Reading the Interface Between a Minibinder and a Deaminase

The surface that the binder covers on this Moraxella atlantae deaminase includes exposed strands rich in isoleucine and valine, bordered by helices and by loops bearing charged side chains. The binder, 88 residues long, meets it with its first, fourth and fifth helices.

Target sequence: MNFMQYAYEVSKQSTCLKRRVGCVVVKDNIVISIGFNHGYDEVCHCDMNNKNPHVLHAEEMALKDIDSADSIYVTYKPCDKCMLIIQSKGIKNVYYK

Starting binder sequence: QKEDEAAIRELLRLAQSGDIEKVRKAIIYIKKNSKDKNVRKGAAFALEALKKMEENESFFKFLFKYYYKGSKKVRQIYLALFLLKLNA

This is the structural model for those sequences.
């Protein structure tokens, strides 16, 4: 299974109504972390509230406690905030749908 | 500390190969040898979860409910089960 396929399988865990996003972080060809978008209480109503500020992004979850990695795969284009976080971790290779 | 990180990295590699028995043995090794009490508990839980993995698809939603609250090492042990399920 390739890394983007892993990211799609991760996205199935998302509880968001508008768009389910999955993310995998890779170092030395090993998936070392994953994330999916969700609300703080597991329920995400971002579609109902437009851009809900209480929604946690897949990239934020995946990058928690990550000091370095080679690449990140996301099923949807990261927002500007998430791109800054990715860059802060020194990740050179960003892949998205 | 570094021993746990190396063992967990190998566990994640084995999970991507889909080899259930090697993953089981790797988790048993972590349970027996980690000096971190929470890592040993996470490994024990993961062994029980592995027995039920094929029978309970909702189990991963339960694991991911607590995933963010766990230490990095515990999260990676749970991640290994998710990767194994996808590749087994």

All structures and changes in binding described here come from computation, and none is confirmed by experiment. Each candidate is made from and compared with the template, the best design so far.

The first candidate changes Y to L at position 67 and F to M at position 82, and predicted binding is weaker. Binder L67 trades packing against target M61 for a backbone hydrogen bond with target K64. The ring of binder F82 rests on target E9, V10 and I34, whereas methionine only grazes I34 and F36. Losing either broad aromatic face could be responsible.

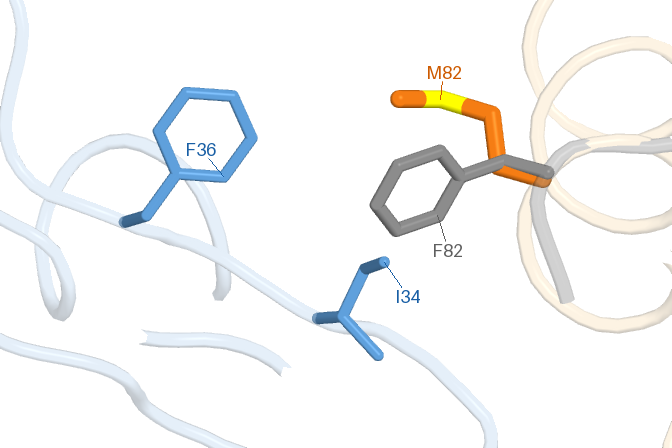
F to M at position 82 near target I34 and F36, with the old binder laid onto the new pose, the old side chain gray, the new one orange and target residues blue. Throughout, dashed lines are the polar contacts of just the one model drawn; the description keeps to bonds found in a majority of the models.

Replacing Q with R at position 16 and R with Y at position 75 brings a large predicted loss. Binder R16 keeps a hydrogen bond to the target backbone at N29, loses the one at V31, and packs against F3 instead of I30. Binder Y75 gives up a salt bridge with target D65 and a hydrogen bond to the K64 backbone, bonding instead to S33 and the I34 backbone. The new bonds apparently do not compensate.

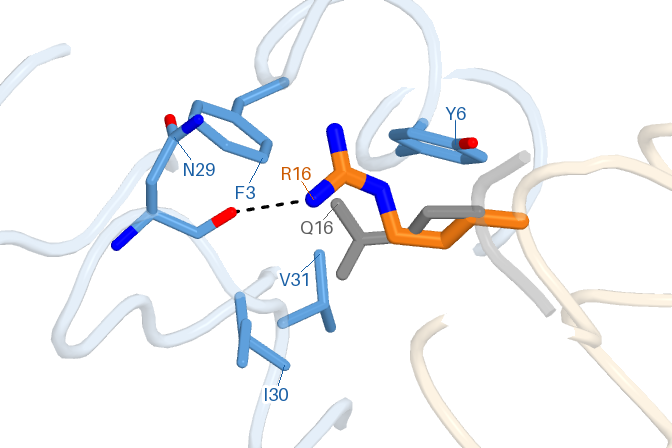
Q to R at position 16, with target F3, Y6, N29, I30 and V31.

Changing L to M at position 12 and L to E at position 83 is predicted to destabilize the complex greatly. Binder M12 still lies against target I30, but E83 hardly reaches target Y6, where leucine covers both Y6 and V31. A carboxylate is costly to shield from water, which makes position 83 the likelier cause, though the pair leaves this open.

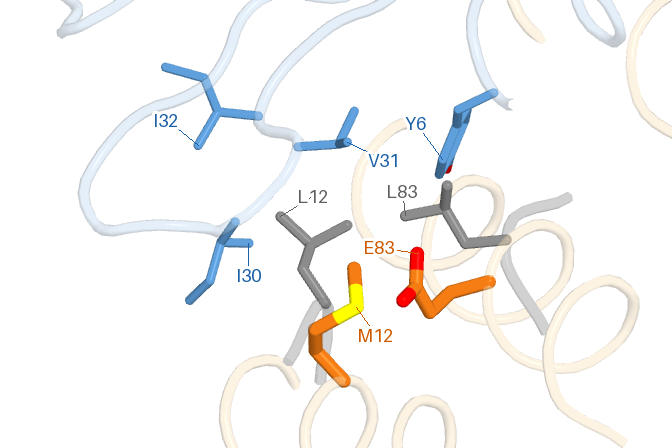
L to E at position 83 and L to M at position 12, with target Y6, I30, V31 and I32.

The replacement of L with V at position 86 is predicted to be harmless. Valine touches the same target residues, M1, Y6 and E9, so a shorter hydrophobic side chain seems sufficient. The starting design remains the template.

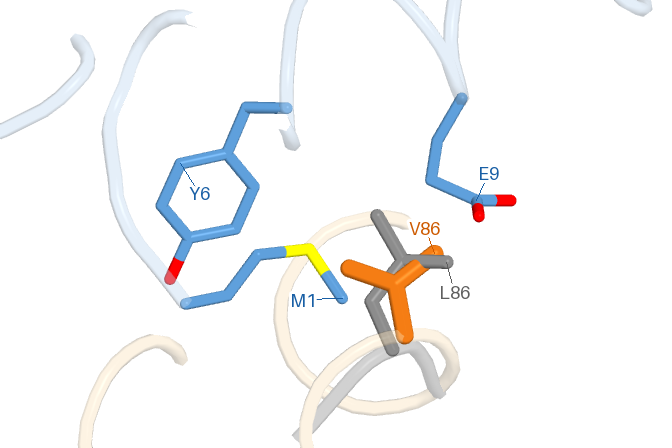
L to V at position 86, with target M1, Y6 and E9.

With Y to R at position 68 and N to M at position 87, the next candidate is expected to be a weaker binder. Binder residue 68 moves from target M61 to H38. Binder M87 still packs against target Y6 but loses the hydrogen bond that asparagine makes to it. Either change may contribute.

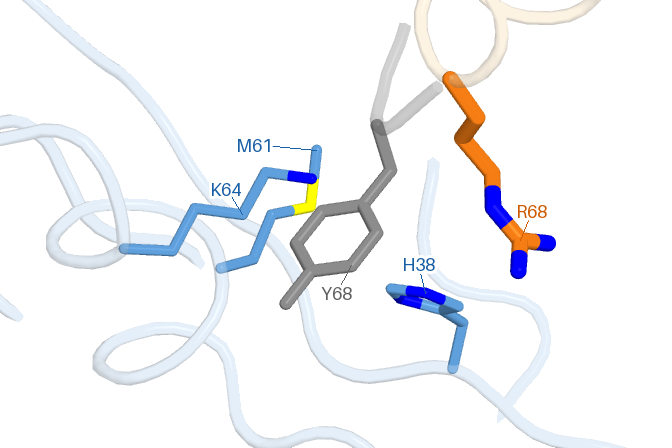
Y to R at position 68, with target H38, M61 and K64.

Changing F to M at position 64 leaves predicted binding about the same. The binder's phenylalanine lies against target Q13, I34 and F36, while methionine only brushes Q13 and I34. Binder Y67 gains contact with target I34, perhaps making up the difference. The replacement is not kept.

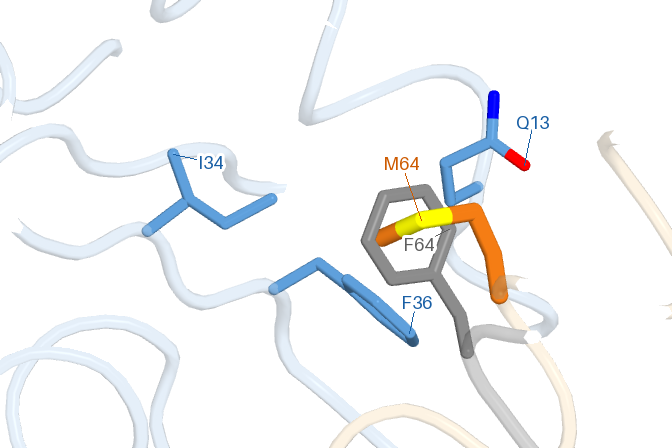
F to M at position 64, with target Q13, I34 and F36.

Combining F to M at position 64 with K to L at position 72 is predicted to stabilize the complex. Binder M64 packs against target Q13, and Y67 again reaches I34. Binder L72 keeps lysine's contact with target D65 and adds the hydrophobic I66. Since M64 alone makes little difference, the leucine probably supplies the gain, at least in this pairing. Both replacements enter the template.

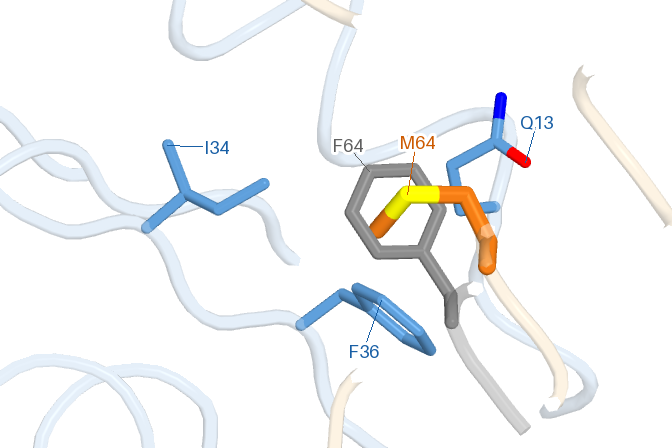
F to M at position 64, with target Q13, I34 and F36.

Replacing F with L at position 60 and R with L at position 75 is predicted to be harmful. Either residue at binder position 60 only skims target Q13. Binder L75, however, has no lasting contact with the target, so the loss of arginine's bonds to D65 and the K64 backbone is the more plausible explanation.

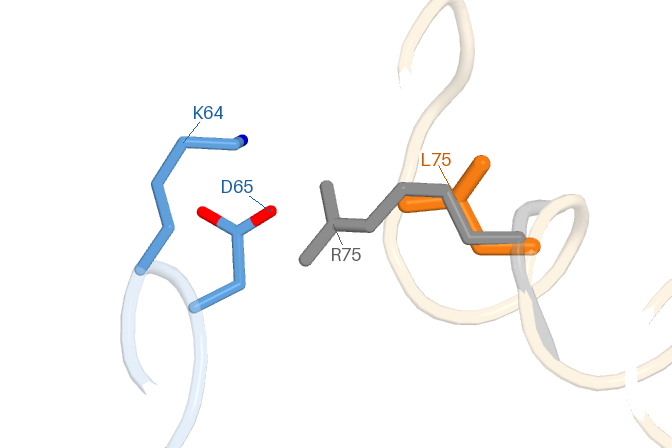
R to L at position 75, with target K64 and D65.

Predicted binding scarcely moves with Y to M at position 68. In the present template, this tyrosine lies against target F36, H38, L56 and M61, while methionine touches M61 and K64. The ring's wider reach seems to add little.

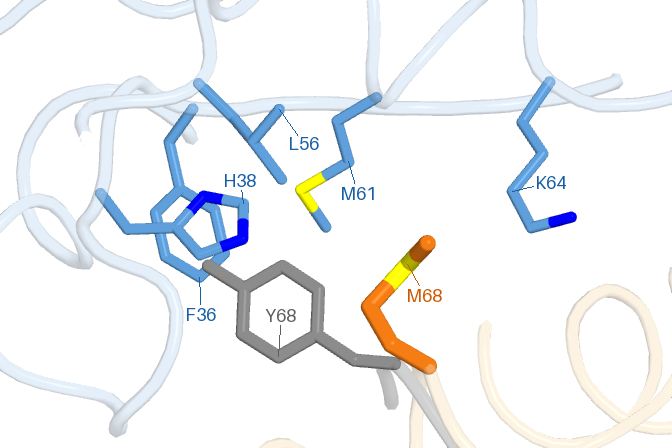
Y to M at position 68, with target F36, H38, L56, M61 and K64.

The change of R to K at position 13 is predicted to be neutral. Both side chains carry a positive charge on a long hydrocarbon stem, and both rest against target I30.

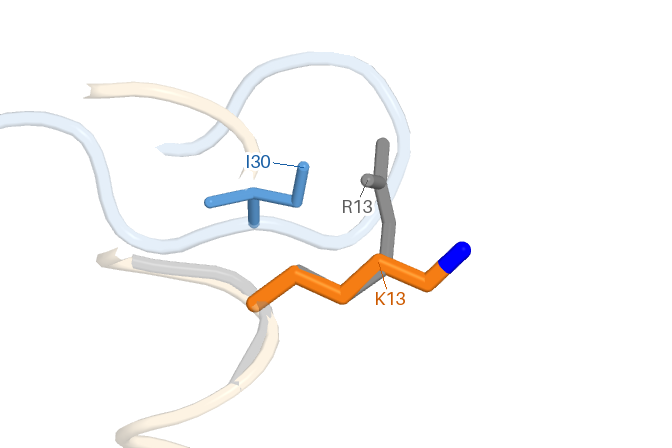
R to K at position 13, with target I30.

A candidate with L to K at position 12 and Q to A at position 76 is expected to be a much weaker binder. Binder K12 retains target I30 but loses I32, and binder R13 and Q16 slip off I30. Alanine cannot make the hydrogen bond from binder Q76 to the backbone of target I32. Both packing and hydrogen bonding along the strand suffer, and their shares cannot be separated.

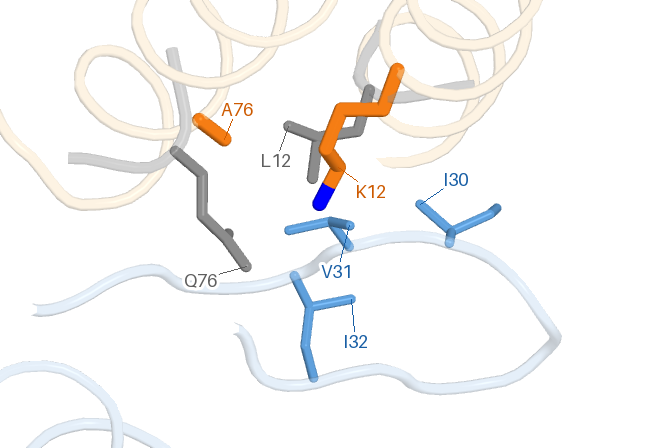
L to K at position 12 and Q to A at position 76, with target I30, V31 and I32.

Changing Q to S at position 16 has little predicted effect. Serine loses the hydrogen bonds to the target backbone at N29 and V31 and the packing against I30, leaving a faint contact with Y6. These interactions appear dispensable, so their disruption alone is unlikely to explain the earlier loss with R16 and Y75.

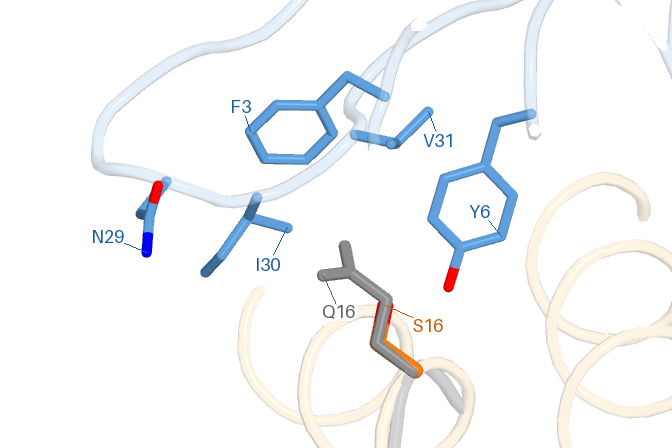
Q to S at position 16, with target F3, Y6, N29, I30 and V31.

Replacing Y with K at position 68 is predicted to be harmless. Lysine loses target L56 but still lies along F36, H38 and M61. Tolerance of a positive charge here casts some suspicion on M87 in the earlier candidate carrying R68.

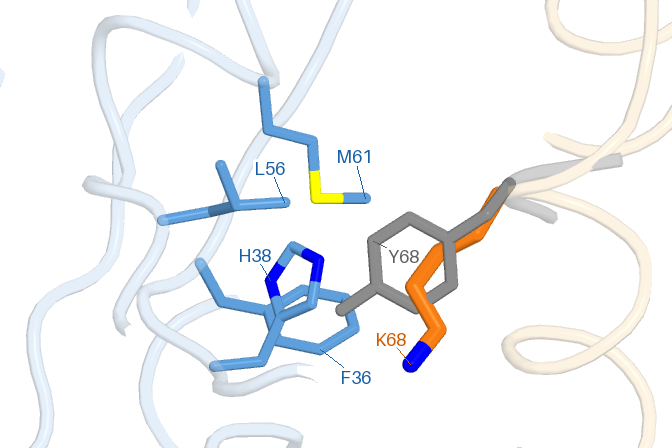
Y to K at position 68, with target F36, H38, L56 and M61.

With L to F at position 83, predicted binding is far weaker. Phenylalanine touches target Y6 and V31 just as leucine does, but binder L79 loses V31 and binder Q16 loses its bond to the N29 backbone. The ring may be too bulky and displace its neighbors. Together with the glutamate result, this suggests that both shape and hydrophobicity matter here.

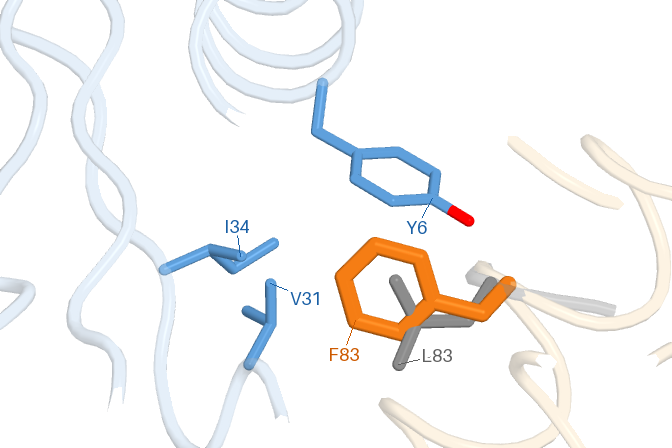
L to F at position 83, with target Y6, V31 and I34.

The replacement of L with A at position 79 gives no clear predicted gain or loss. Leucine spans target V31 through I34, and alanine reaches only I34. New contacts may compensate: binder R75 bonds to the backbone of target M61, and binder F82 meets target Q13.

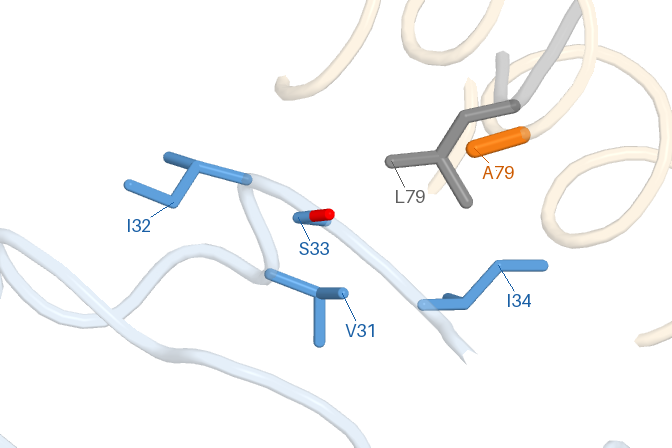
L to A at position 79, with target V31, I32, S33 and I34.

Changing Q to E at position 76 is predicted to destabilize the complex. Binder E76 loses the hydrogen bond to the backbone of target I32 and makes only glancing contact. Glutamine's amide can donate a hydrogen bond, while a similarly sized carboxylate cannot. The need for a donor would also fit the loss in the candidate carrying A76.

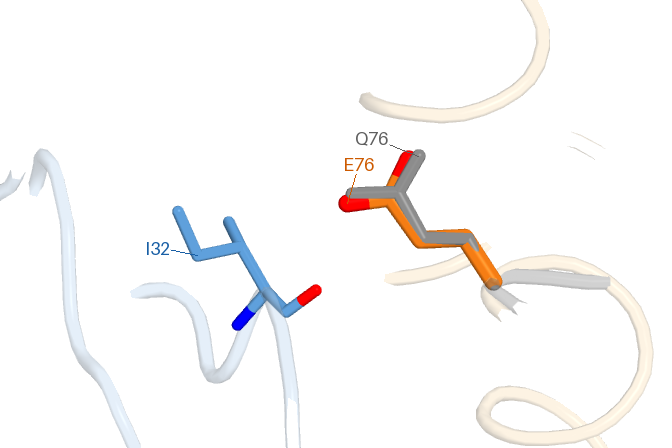
Q to E at position 76, with target I32.

Replacing Y with P at position 68 leaves predicted binding essentially unchanged. Proline keeps only the contact with target M61, which methionine and lysine also retain. Little more seems required of this position.

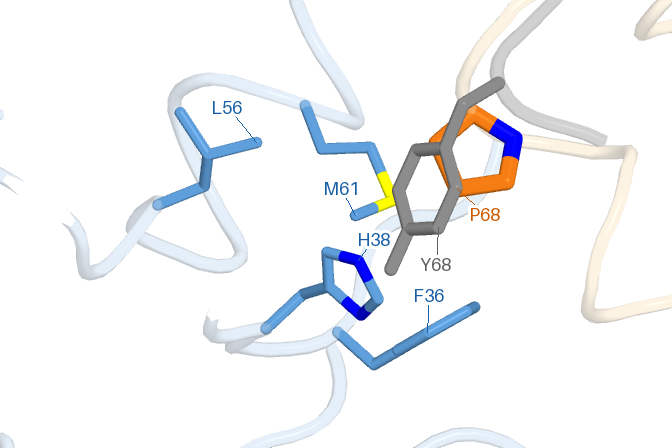
Y to P at position 68, with target F36, H38, L56 and M61.

The pair L to M at position 72 and R to M at position 75 brings a predicted loss. Binder M72 preserves the contacts with target D65 and I66. Binder M75 forfeits the salt bridge and backbone hydrogen bond, and merely brushes target I32 and S33. Removal of the arginine is again the likelier cause, and the template stands.

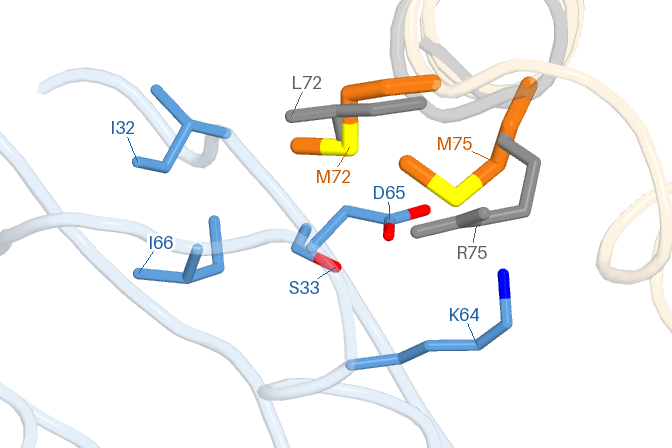
L to M at position 72 and R to M at position 75, with target I32, S33, K64, D65 and I66.

Changing E to F at position 54 is predicted to be helpful. Neither side chain, in the binder's third helix, makes steady contact with the target, and binder Y68 loses target F36. The contacts do not explain the gain. This candidate becomes the template.

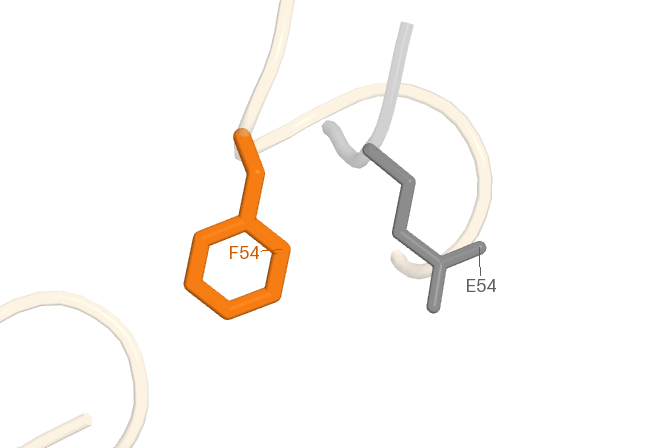
E to F at position 54, with no target residue close enough to be drawn.

The best design overall therefore carries E to F at position 54, F to M at position 64 and K to L at position 72. It is expected to be a stronger binder than the starting design, and its interface is modelled with confidence.

Final binder sequence: QKEDEAAIRELLRLAQSGDIEKVRKAIIYIKKNSKDKNVRKGAAFALEALKKMFENESFFKFLMKYYYKGSLKVRQIYLALFLLKLNA

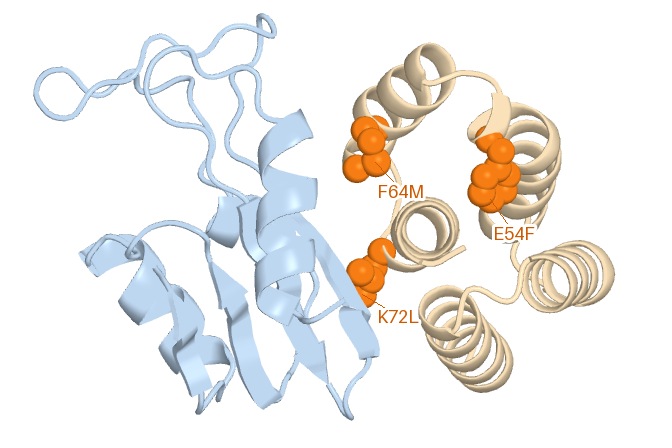
The whole final complex, with the target pale blue, the binder pale orange and the side chains that differ from the start as orange spheres.

Against this target, the predictions favor an interface carried mainly by the binder's fifth helix. The clearest preferences are leucine at position 83, fitted against target Y6 and V31, and glutamine at 76, bonded to the target's I32 backbone. A hydrophobic side chain at 72, reaching target I66, is also favored. So is arginine at 75, facing target D65 and the K64 backbone, although it is only ever replaced alongside another residue. Paired replacements likewise give tentative support to binder L12 on target I30, the aromatic Y67 and F82 over target M61, V10 and I34, and N87 bonded to target Y6. Phenylalanine at 54 is favored for reasons that remain unclear.

Binder positions 13, 16, 64, 68, 79 and 86 each tolerate at least one replacement, some despite extensive contacts. The predictions argue against an aromatic ring at 83, and probably a charge there, against a carboxylate at 76, and against trading the arginine at 75 for an uncharged side chain.